The surface this antibody covers is a stretch of beta strands and neighbouring loops on a bacterial gluconolactonase, where hydrophobic side chains lie among charged ones. The binder is an Fv with a heavy and a light chain, each numbered sequentially rather than by an antibody scheme. All structures and binding effects here are computed predictions, not measurements.

Target sequence: MVNGRDFAKLEFGVPDGLRVDAKGHVWCSGGEAVHVFHPDGTLLGRIRVPEEVANLCFGGPRGNRLFIAATTSVYAIYVNAKAPS

Starting design: VH: EVQLVESGGGLVQPGGSLRLSCAASGYSISDNFVHWVRQAPGKGLEWVGMIIPSTGRPRFNPNFKDRFTISADTSKNTAYLQMNSLRAEDTAVYYCATIGGGIYSLAYWGQGTLVTVSS VL: DIQMTQSPSSLSASVGDRVTITCKSSQSLLYGDYIEFHTAWYQQKPGKAPKLLIYWADSLLSGVPSRFSGSGSGTDFTLTISSLQPEDFATYYCQQQRDNLYTFGQGTKVEIK

Folding the sequences together gives this model.
Amino acid sequence: MVNGRDFAKLEFGVPDGLRVDAKGHVWCSGGEAVHVFHPDGTLLGRIRVPEEVANLCFGGPRGNRLFIAATTSVYAIYVNAKAPS
Amino acid sequence: EVQLVESGGGLVQPGGSLRLSCAASGYSISDNFVHWVRQAPGKGLEWVGMIIPSTGRPRFNPNFKDRFTISADTSKNTAYLQMNSLRAEDTAVYYCATIGGGIYSLAYWGQGTLVTVSS
Amino acid sequence: DIQMTQSPSSLSASVGDRVTITCKSSQSLLYGDYIEFHTAWYQQKPGKAPKLLIYWADSLLSGVPSRFSGSGSGTDFTLTISSLQPEDFATYYCQQQRDNLYTFGQGTKVEIK
């Protein structure tokens, strides 16, 4: 959202949580998934979650654990990305 | 309401050049991708490339980047495919297309414009 | 570079038949254990532009009849038409978009028996 442009659009849900990793990739909630975007706004991929995602954050000692808060559960997975310093 | 209209196709000799246009309406090309996809007669779909709205820079299928360029003029809401050093195998219908809001698949397509490369 | 190989290349079927088309990628479209790359299915009739049917492997585009469904992950993907209708005779293409490279399958032509 630098310059007031739409960075990305989601088919499902309103993004309630958004994080940027150390390389500038955008990780955001969208329905029953976390969507991952390249810094240029192109879609990289998504992580399916078995319930609606409310929020997410990077954590763990190396900053490479993604915590995903959903309707009834918090999911935690290791990813090849980490929080900015 | 999203519409895409290709133009600029026609007959061209081998070695020639041609510029195709993709006029967009119902959205701004500064806000969404424009893709080029071609289809040779009786053949399947082949992705040519796209222009990325956030950077204004193209991305190409590696098979085309040395001979083709993709650009946009946001003041005219129009994208362009410049094709150089044309060969007979470049004969195809050329489509422009864009993604649907939040879907990130090609939901909107133009009608296509025919390019024929022949002596 | 990722190739998408469809099977069969063509088929003949009758109205009411269940039709299954498969698409196999030369590399996995699942990064690590969790991140899936986008895949889609398109329908094309002669002289017309392609139409999007399925996105994200199994999500039905609004307005597409519910007899169409998609499934799969990793390397193997399937489009199913549960009960073929006269308007479904067309060519079908799968597509992937890993690493900002868009690759279509070679197409599967569905014809009237």

Each step makes one or more swaps in the template, the best design so far.

## Step 1: Heavy 30 and light 58

Problem: Heavy serine 30 goes to isoleucine and light aspartate 58 to glutamate. Ser30 grazes target Arg5, while Asp58 forms a salt bridge with target Arg48. Is the variant predicted to be a stronger binder than the template, or a weaker one?

Solution: Neither; it is predicted to bind about equally, so the template stays. Ile30 rests against Arg5 and Glu58 keeps the salt bridge, but heavy Ile52 leaves target Thr42, and the backbone of light Trp56 loses its hydrogen bond to Arg48. Gains and losses may cancel.

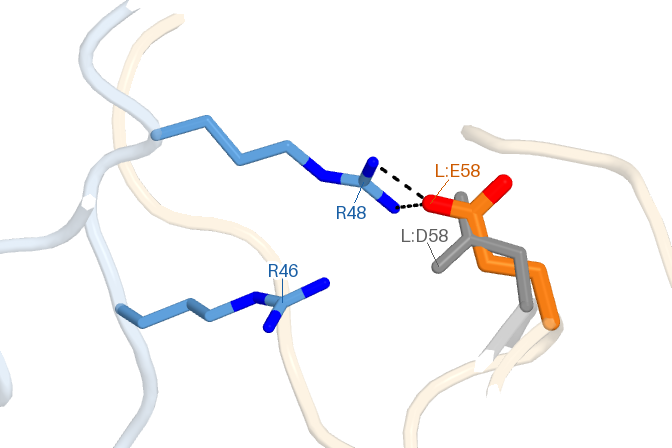
Light aspartate 58 to glutamate beside target Arg46 and Arg48, with the old side chain gray, the new one orange and target residues blue. The close-ups each come from a single predicted structure, whose polar contacts are dashed; the discussion ignores those that don't recur across predictions.

## Step 2: Heavy 52

Problem: Heavy isoleucine 52, which lies against target Asp40 and Thr42, goes to valine. Is this variant predicted to bind more strongly?

Solution: No, it appears comparable, and the swap is dropped. The shorter valine still reaches Asp40 but not Thr42, suggesting that the latter contact is dispensable.

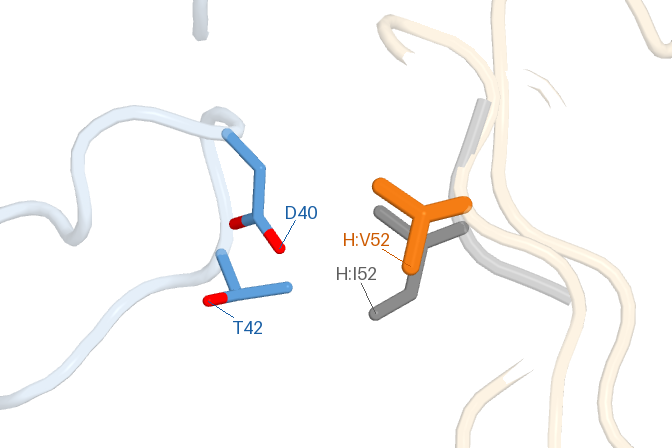
Heavy isoleucine 52 to valine, with target Asp40 and Thr42.

## Step 3: Heavy 33, 55 and 104

Problem: The heavy chain changes phenylalanine 33 to histidine, threonine 55 to serine and tyrosine 104 to serine. Phe33 contacts target Thr42, and Thr55 brushes target Asp40. Tyr104 sits against target Phe37 and Leu43 and hydrogen-bonds to the backbone of target Lys9. Do these swaps undermine what the template does well?

Solution: Yes, predicted binding is far weaker, and they are discarded. No reliable bound arrangement emerges. Removing the tyrosine ring from a hydrophobic patch is a plausible cause, but the swaps cannot be judged separately.

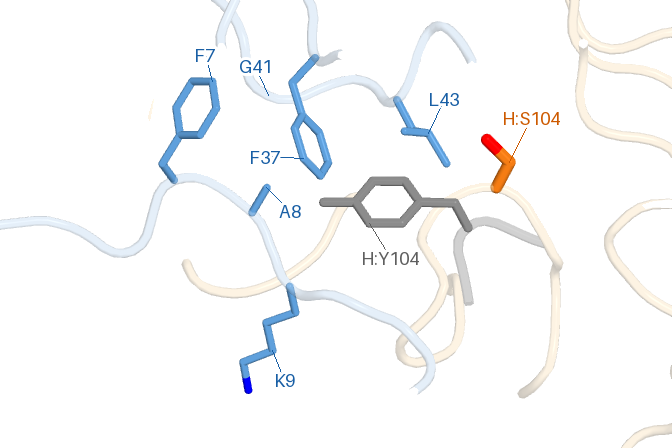
Heavy tyrosine 104 to serine, with target residues including Lys9, Phe37 and Leu43.

## Step 4: Light 97

Problem: Light glutamine 97, in faint contact with target Leu43, goes to lysine. Should we expect a stronger binder or a weaker one?

Solution: A far weaker one is predicted, so glutamine stays. The complex is too uncertain to read contacts from. A charge beside leucine may be costly to bury, or lysine may disturb the antibody's own loops.

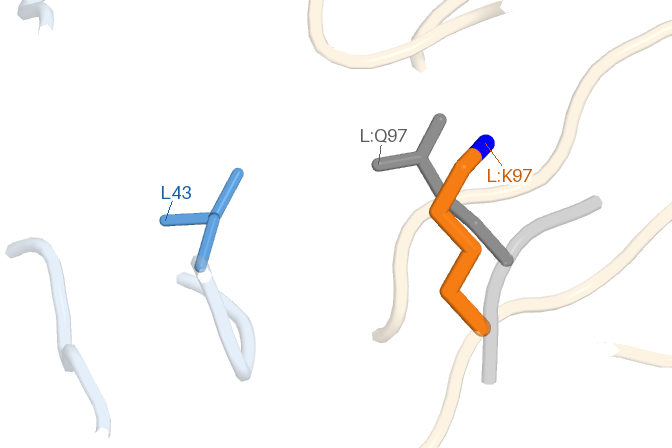
Light glutamine 97 to lysine, with target Leu43.

## Step 5: Light 38

Problem: Light histidine 38, which also skims target Leu43, goes to glutamine. Is the variant predicted to bind more strongly?

Solution: Yes, it appears to, and it becomes the template. Gln38 has no lasting contact with the target, so the contacts do not explain the gain.

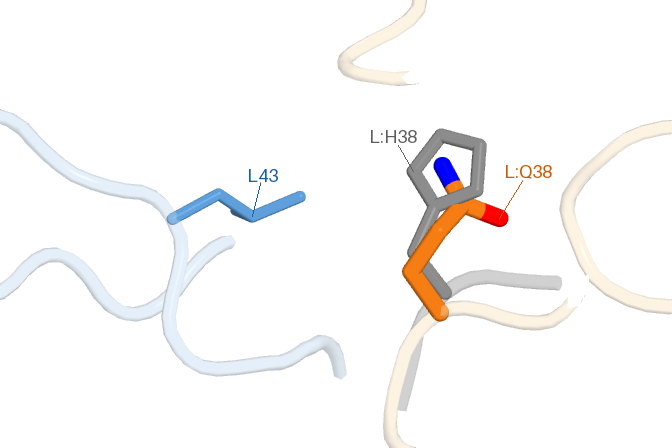
Light histidine 38 to glutamine, with target Leu43.

## Step 6: Light 56

Problem: Light tryptophan 56 goes to asparagine. The tryptophan lies across target Leu43, Gly45 and Arg46, and its backbone hydrogen-bonds to target Arg48. Does the swap undermine the template's predicted hold?

Solution: Yes, severely, and the template is kept. The variant cannot be placed on the target with confidence. A small polar amide probably cannot replace the broad, flat surface of the indole ring.

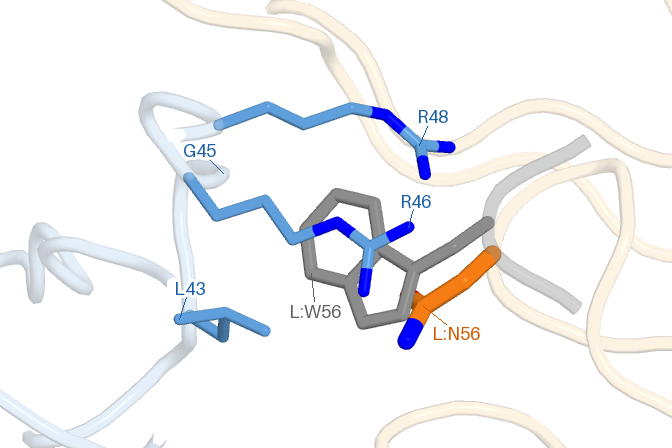
Light tryptophan 56 to asparagine, with target Leu43, Gly45, Arg46 and Arg48.

## Step 7: Light 56 again

Problem: Now light tryptophan 56 goes to isoleucine, offering a hydrophobic side chain to the same target stretch from Leu43 to Arg48. Is the predicted binder stronger or weaker than the template?

Solution: Far weaker, again without a trustworthy model of the complex, so tryptophan stays. Hydrophobicity alone seems insufficient. Target Gly45 has no side chain, and a wide ring is probably better suited to covering the backbone it leaves exposed.

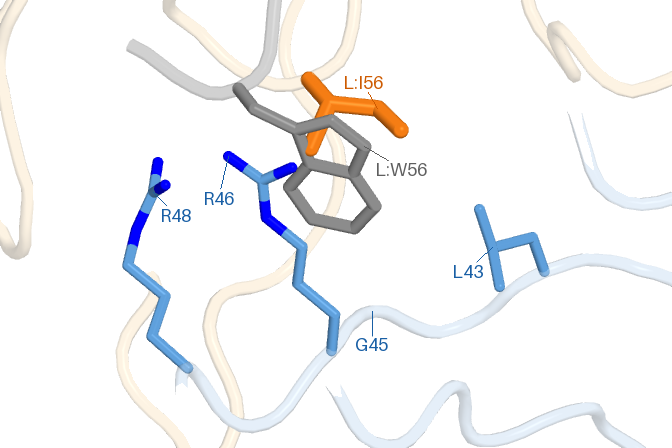
Light tryptophan 56 to isoleucine, with target Leu43, Gly45, Arg46 and Arg48.

## Step 8: Heavy 54 and light 31

Problem: Heavy serine 54 goes to aspartate and light tyrosine 31 to glutamine. Ser54 hydrogen-bonds to the backbone of target Asp40 and, through its own backbone, to target Arg5. Tyr31 leans on target Asn80 and hydrogen-bonds to it. Is stronger binding predicted?

Solution: No, it appears weaker, and neither swap is kept. Asp54 gains a salt bridge with Arg5 but gives up the serine's hydrogen bonds, while Gln31 disengages. Heavy Phe33 picks up target Gly41 as heavy Ile52 leaves target Thr42. The salt bridge apparently does not repay the losses, though either swap could be responsible.

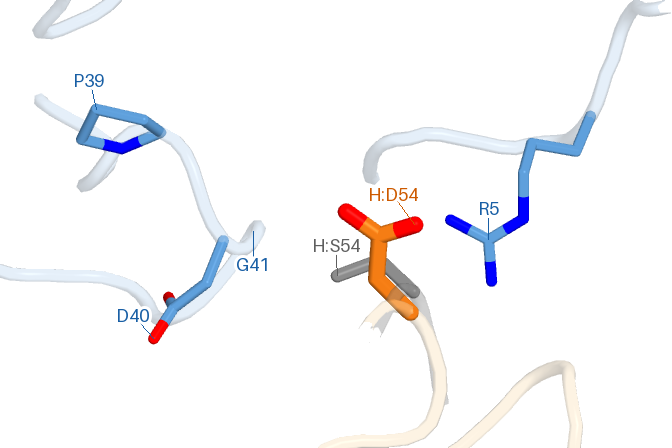
Heavy serine 54 to aspartate, with target Arg5, Pro39, Asp40 and Gly41.

## Step 9: Heavy 52 again

Problem: Heavy isoleucine 52, resting on target Asp40 and Thr42, goes to its isomer leucine. Does this undermine what the template does well?

Solution: Yes, predicted binding weakens, so isoleucine stays. Leu52 makes no stable contact. Although heavy Phe33 gains target Gly41, hydrogen bonds vanish from heavy Ser54 to Asp40 and from light Asn100 to Thr42. Since valine is tolerated, this spot may prefer branching close to the backbone, which valine and isoleucine share.

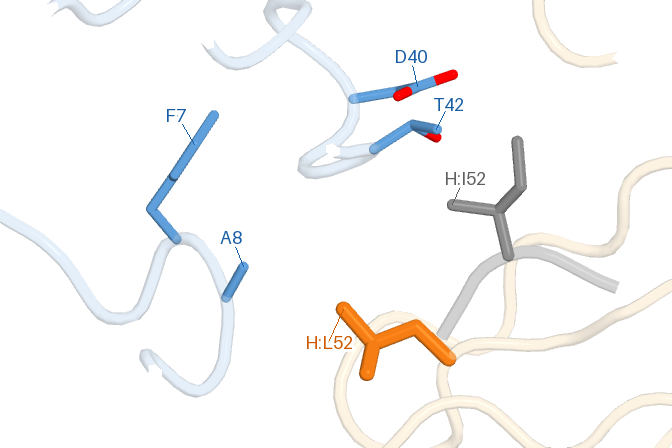
Heavy isoleucine 52 to leucine, with target Phe7, Ala8, Asp40 and Thr42.

## Step 10: Heavy 53 and 54, light 34

Problem: Heavy proline 53 goes to glycine, heavy serine 54 to proline and light tyrosine 34 to aspartate. Pro53 grazes target Arg5, Ser54 hydrogen-bonds with target Arg5 and Asp40, and Tyr34 covers target Ile47 and Ile77. Do you expect a stronger binder or a weaker one?

Solution: The prediction is far weaker, and the template stands. No dependable structure shows why. Aspartate is a poor partner for isoleucines, and moving the proline could reshape the heavy loop; either may contribute.

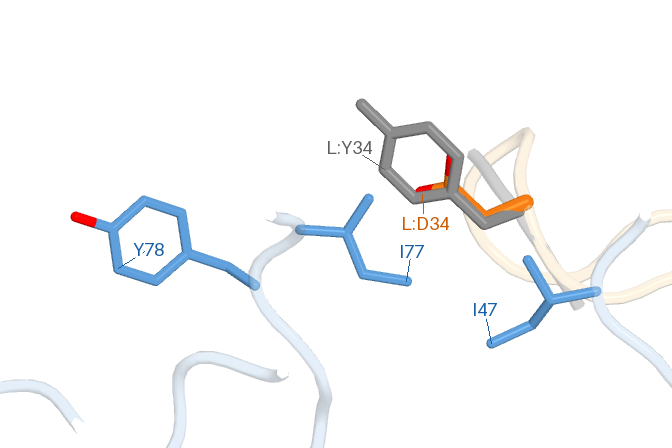
Light tyrosine 34 to aspartate, with target Ile47, Ile77 and Tyr78.

## Step 11: Heavy 103 and light 34

Problem: Heavy isoleucine 103, which just reaches target Glu11, goes to proline. Light tyrosine 34, over target Ile47 and Ile77, goes to arginine. Is the variant predicted to bind more strongly?

Solution: No, it is predicted to bind more weakly and is set aside. Pro103 remains marginal to Glu11, while Arg34 only brushes target Arg46, Ile47 and Ile77. Lost aromatic packing is a likely cause, consistent with step 10, although the proline may also matter.

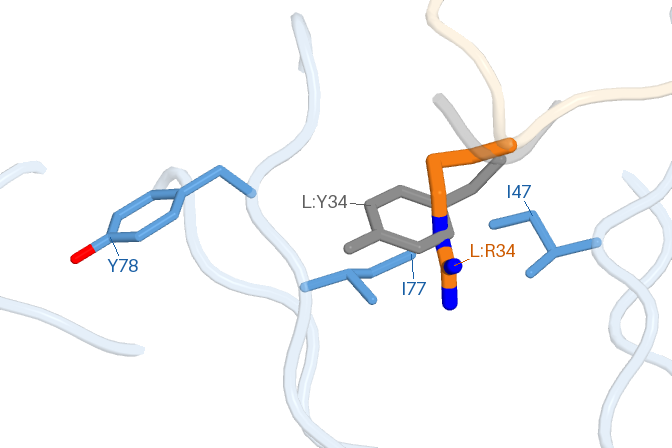
Light tyrosine 34 to arginine, with target Ile47, Ile77 and Tyr78.

## Step 12: Light 30, 31 and 35

Problem: The light chain changes leucine 30 to proline, tyrosine 31 to phenylalanine and isoleucine 35 to phenylalanine. Leu30 has no regular target partner, Tyr31 touches and hydrogen-bonds to target Asn80, and Ile35 meets target Gly45 and Ile47. Do these swaps undermine the template's predicted hold?

Solution: No, they build on it, and all enter the template. Phe31 nestles against target His25, Trp27, Val36 and Leu44, and forms a backbone-to-backbone hydrogen bond with Asn80, which Pro30 grazes. Phe35 spreads over target Val36, Leu44, Gly45 and Arg46.

Elsewhere, heavy Tyr104 gains packing with target Lys9 and light Gln97 hydrogen-bonds to the backbone of target Leu43, while heavy Ile52 loses its packing, and light Asn100 its hydrogen bond, with target Thr42. The phenyl rings probably cover the largely nonpolar strands more fully, perhaps with proline shaping the loop, but no single swap can take the credit.

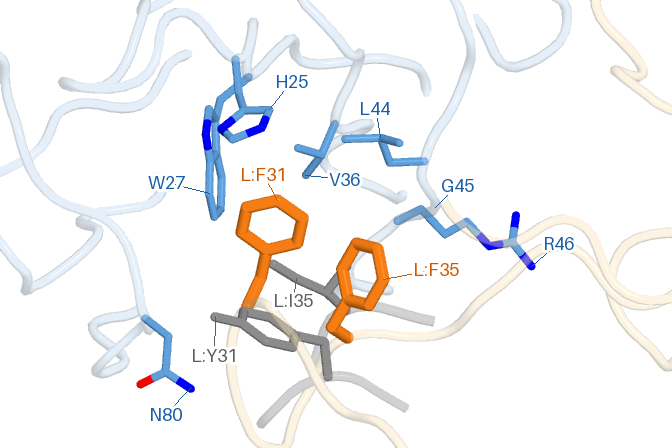
Light tyrosine 31 and isoleucine 35 to phenylalanine, with the old binder laid onto the new pose beside target His25, Trp27, Val36, Leu44, Gly45, Arg46 and Asn80.

## Step 13: Heavy 54

Problem: Heavy serine 54, hydrogen-bonded to the backbone of target Asp40, goes to arginine. Which better describes the prediction: a stronger binder or a weaker one?

Solution: Neither; it is about equivalent, and serine stays. Arg54 finds no lasting partner, and heavy Tyr104 loses its hydrogen bond and packing with target Lys9. However, heavy Asp31 no longer sits close to target Asp6, and relief of that repulsion may offset the losses.

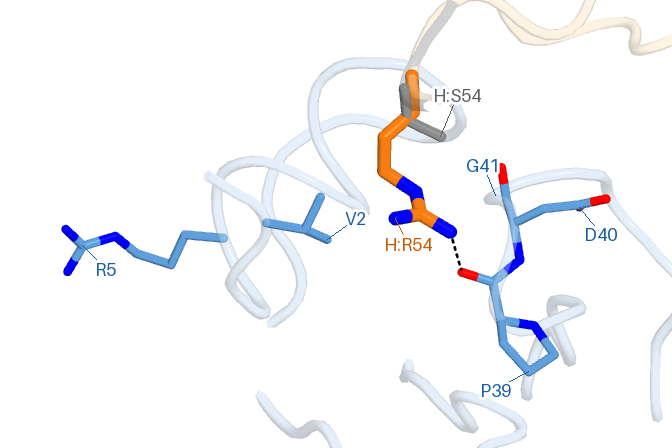
Heavy serine 54 to arginine, with target residues including Arg5, Pro39 and Asp40.

## Step 14: Heavy 31 and 102

Problem: Heavy aspartate 31, near target Asp6, goes to serine. Heavy glycine 102, lightly touching target Leu10 and Glu11, also goes to serine. Is the variant predicted to bind more strongly?

Solution: Yes, it appears to, and both swaps join the template. Ser31 grazes target Lys9, and Ser102 settles against Glu11. Heavy Ile52 regains target Thr42, while heavy Tyr104 trades packing with Lys9 for target Phe12. Removing like-charge repulsion and adding contact are both plausible reasons, but neither is tested alone.

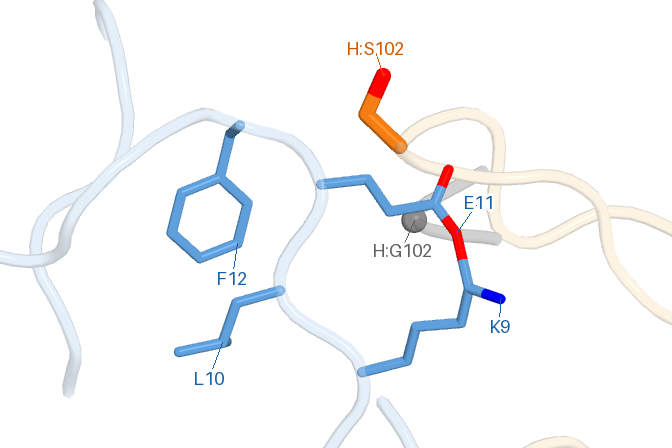
Heavy glycine 102 to serine, with target Lys9, Leu10, Glu11 and Phe12.

## Step 15: Light 102

Problem: Light tyrosine 102, which has no consistent contact with the target, goes to isoleucine. Does this undermine what the template does well?

Solution: Yes, modelled binding weakens, so tyrosine stays. Ile102 does not engage the target either, yet heavy Ile52 loses target Thr42 and light Phe35 loses target Arg46. The tyrosine may support the binding loops from behind.

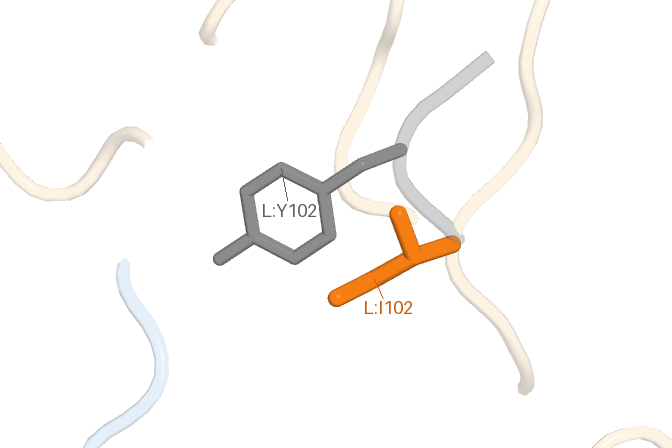
Light tyrosine 102 to isoleucine, with no target residue near enough to draw.

## Step 16: Heavy 30

Problem: Heavy serine 30, now without a steady target partner, goes to asparagine. Is the predicted binder stronger or weaker?

Solution: Neither; it keeps pace, and the template is unchanged. Asn30 only skims target Arg5, which suggests a peripheral position, as does step 1.

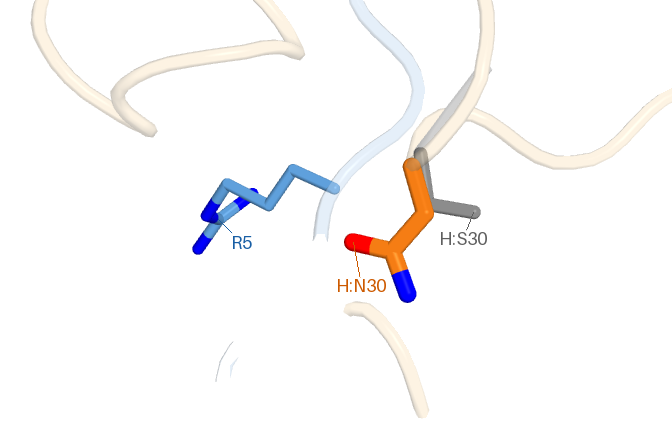
Heavy serine 30 to asparagine, with target Arg5.

## The resulting design

The best design is the template from step 14, carrying light Pro30, Phe31, Phe35 and Gln38 with heavy Ser31 and Ser102. It is predicted to bind far better than the starting design, with moderate confidence in the modelled interface.

Final design: VH: EVQLVESGGGLVQPGGSLRLSCAASGYSISSNFVHWVRQAPGKGLEWVGMIIPSTGRPRFNPNFKDRFTISADTSKNTAYLQMNSLRAEDTAVYYCATIGGSIYSLAYWGQGTLVTVSS VL: DIQMTQSPSSLSASVGDRVTITCKSSQSLPFGDYFEFQTAWYQQKPGKAPKLLIYWADSLLSGVPSRFSGSGSGTDFTLTISSLQPEDFATYYCQQQRDNLYTFGQGTKVEIK

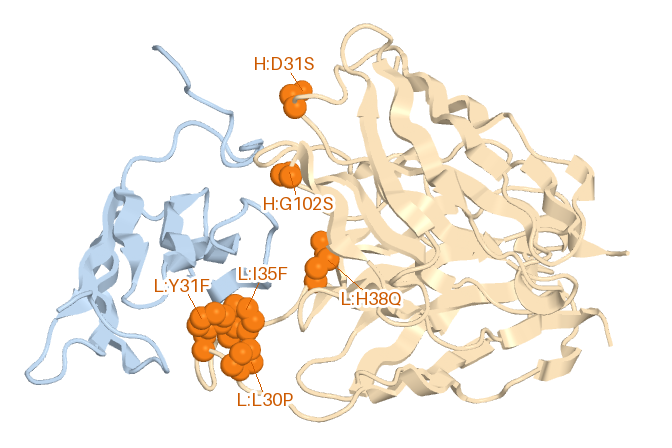
The whole final complex, with the target pale blue, the binder pale orange and side chains that differ from the start as orange spheres.

## What this target wants

The predictions favor aromatic rings across the target's strands. The clearest case is light Trp56 over target Leu43, Gly45 and Arg46. Evidence from combined swaps also supports light Phe31 and Phe35 around target Val36 and Leu44, light Tyr34 on target Ile47 and Ile77, and heavy Tyr104 on target Phe12, Phe37 and Leu43.

Around this core, the models favor complementary charges. Light Glu36 pairs with target Arg46 and Arg48, light Asp58 with Arg48, and heavy Arg59 with target Asp40, although no step removes these charges. Heavy 52 suits isoleucine or valine, and serines at heavy 31 and 102 together suit the loop bearing target Asp6 and Glu11. Heavy 30 appears tolerant.

The predictions argue against replacing the core rings with small or charged residues, placing an acid near target Asp6, or using leucine at heavy 52 or lysine at light 97. They also favor light Gln38 and Tyr102, so a position without direct target contact should not be assumed free to change.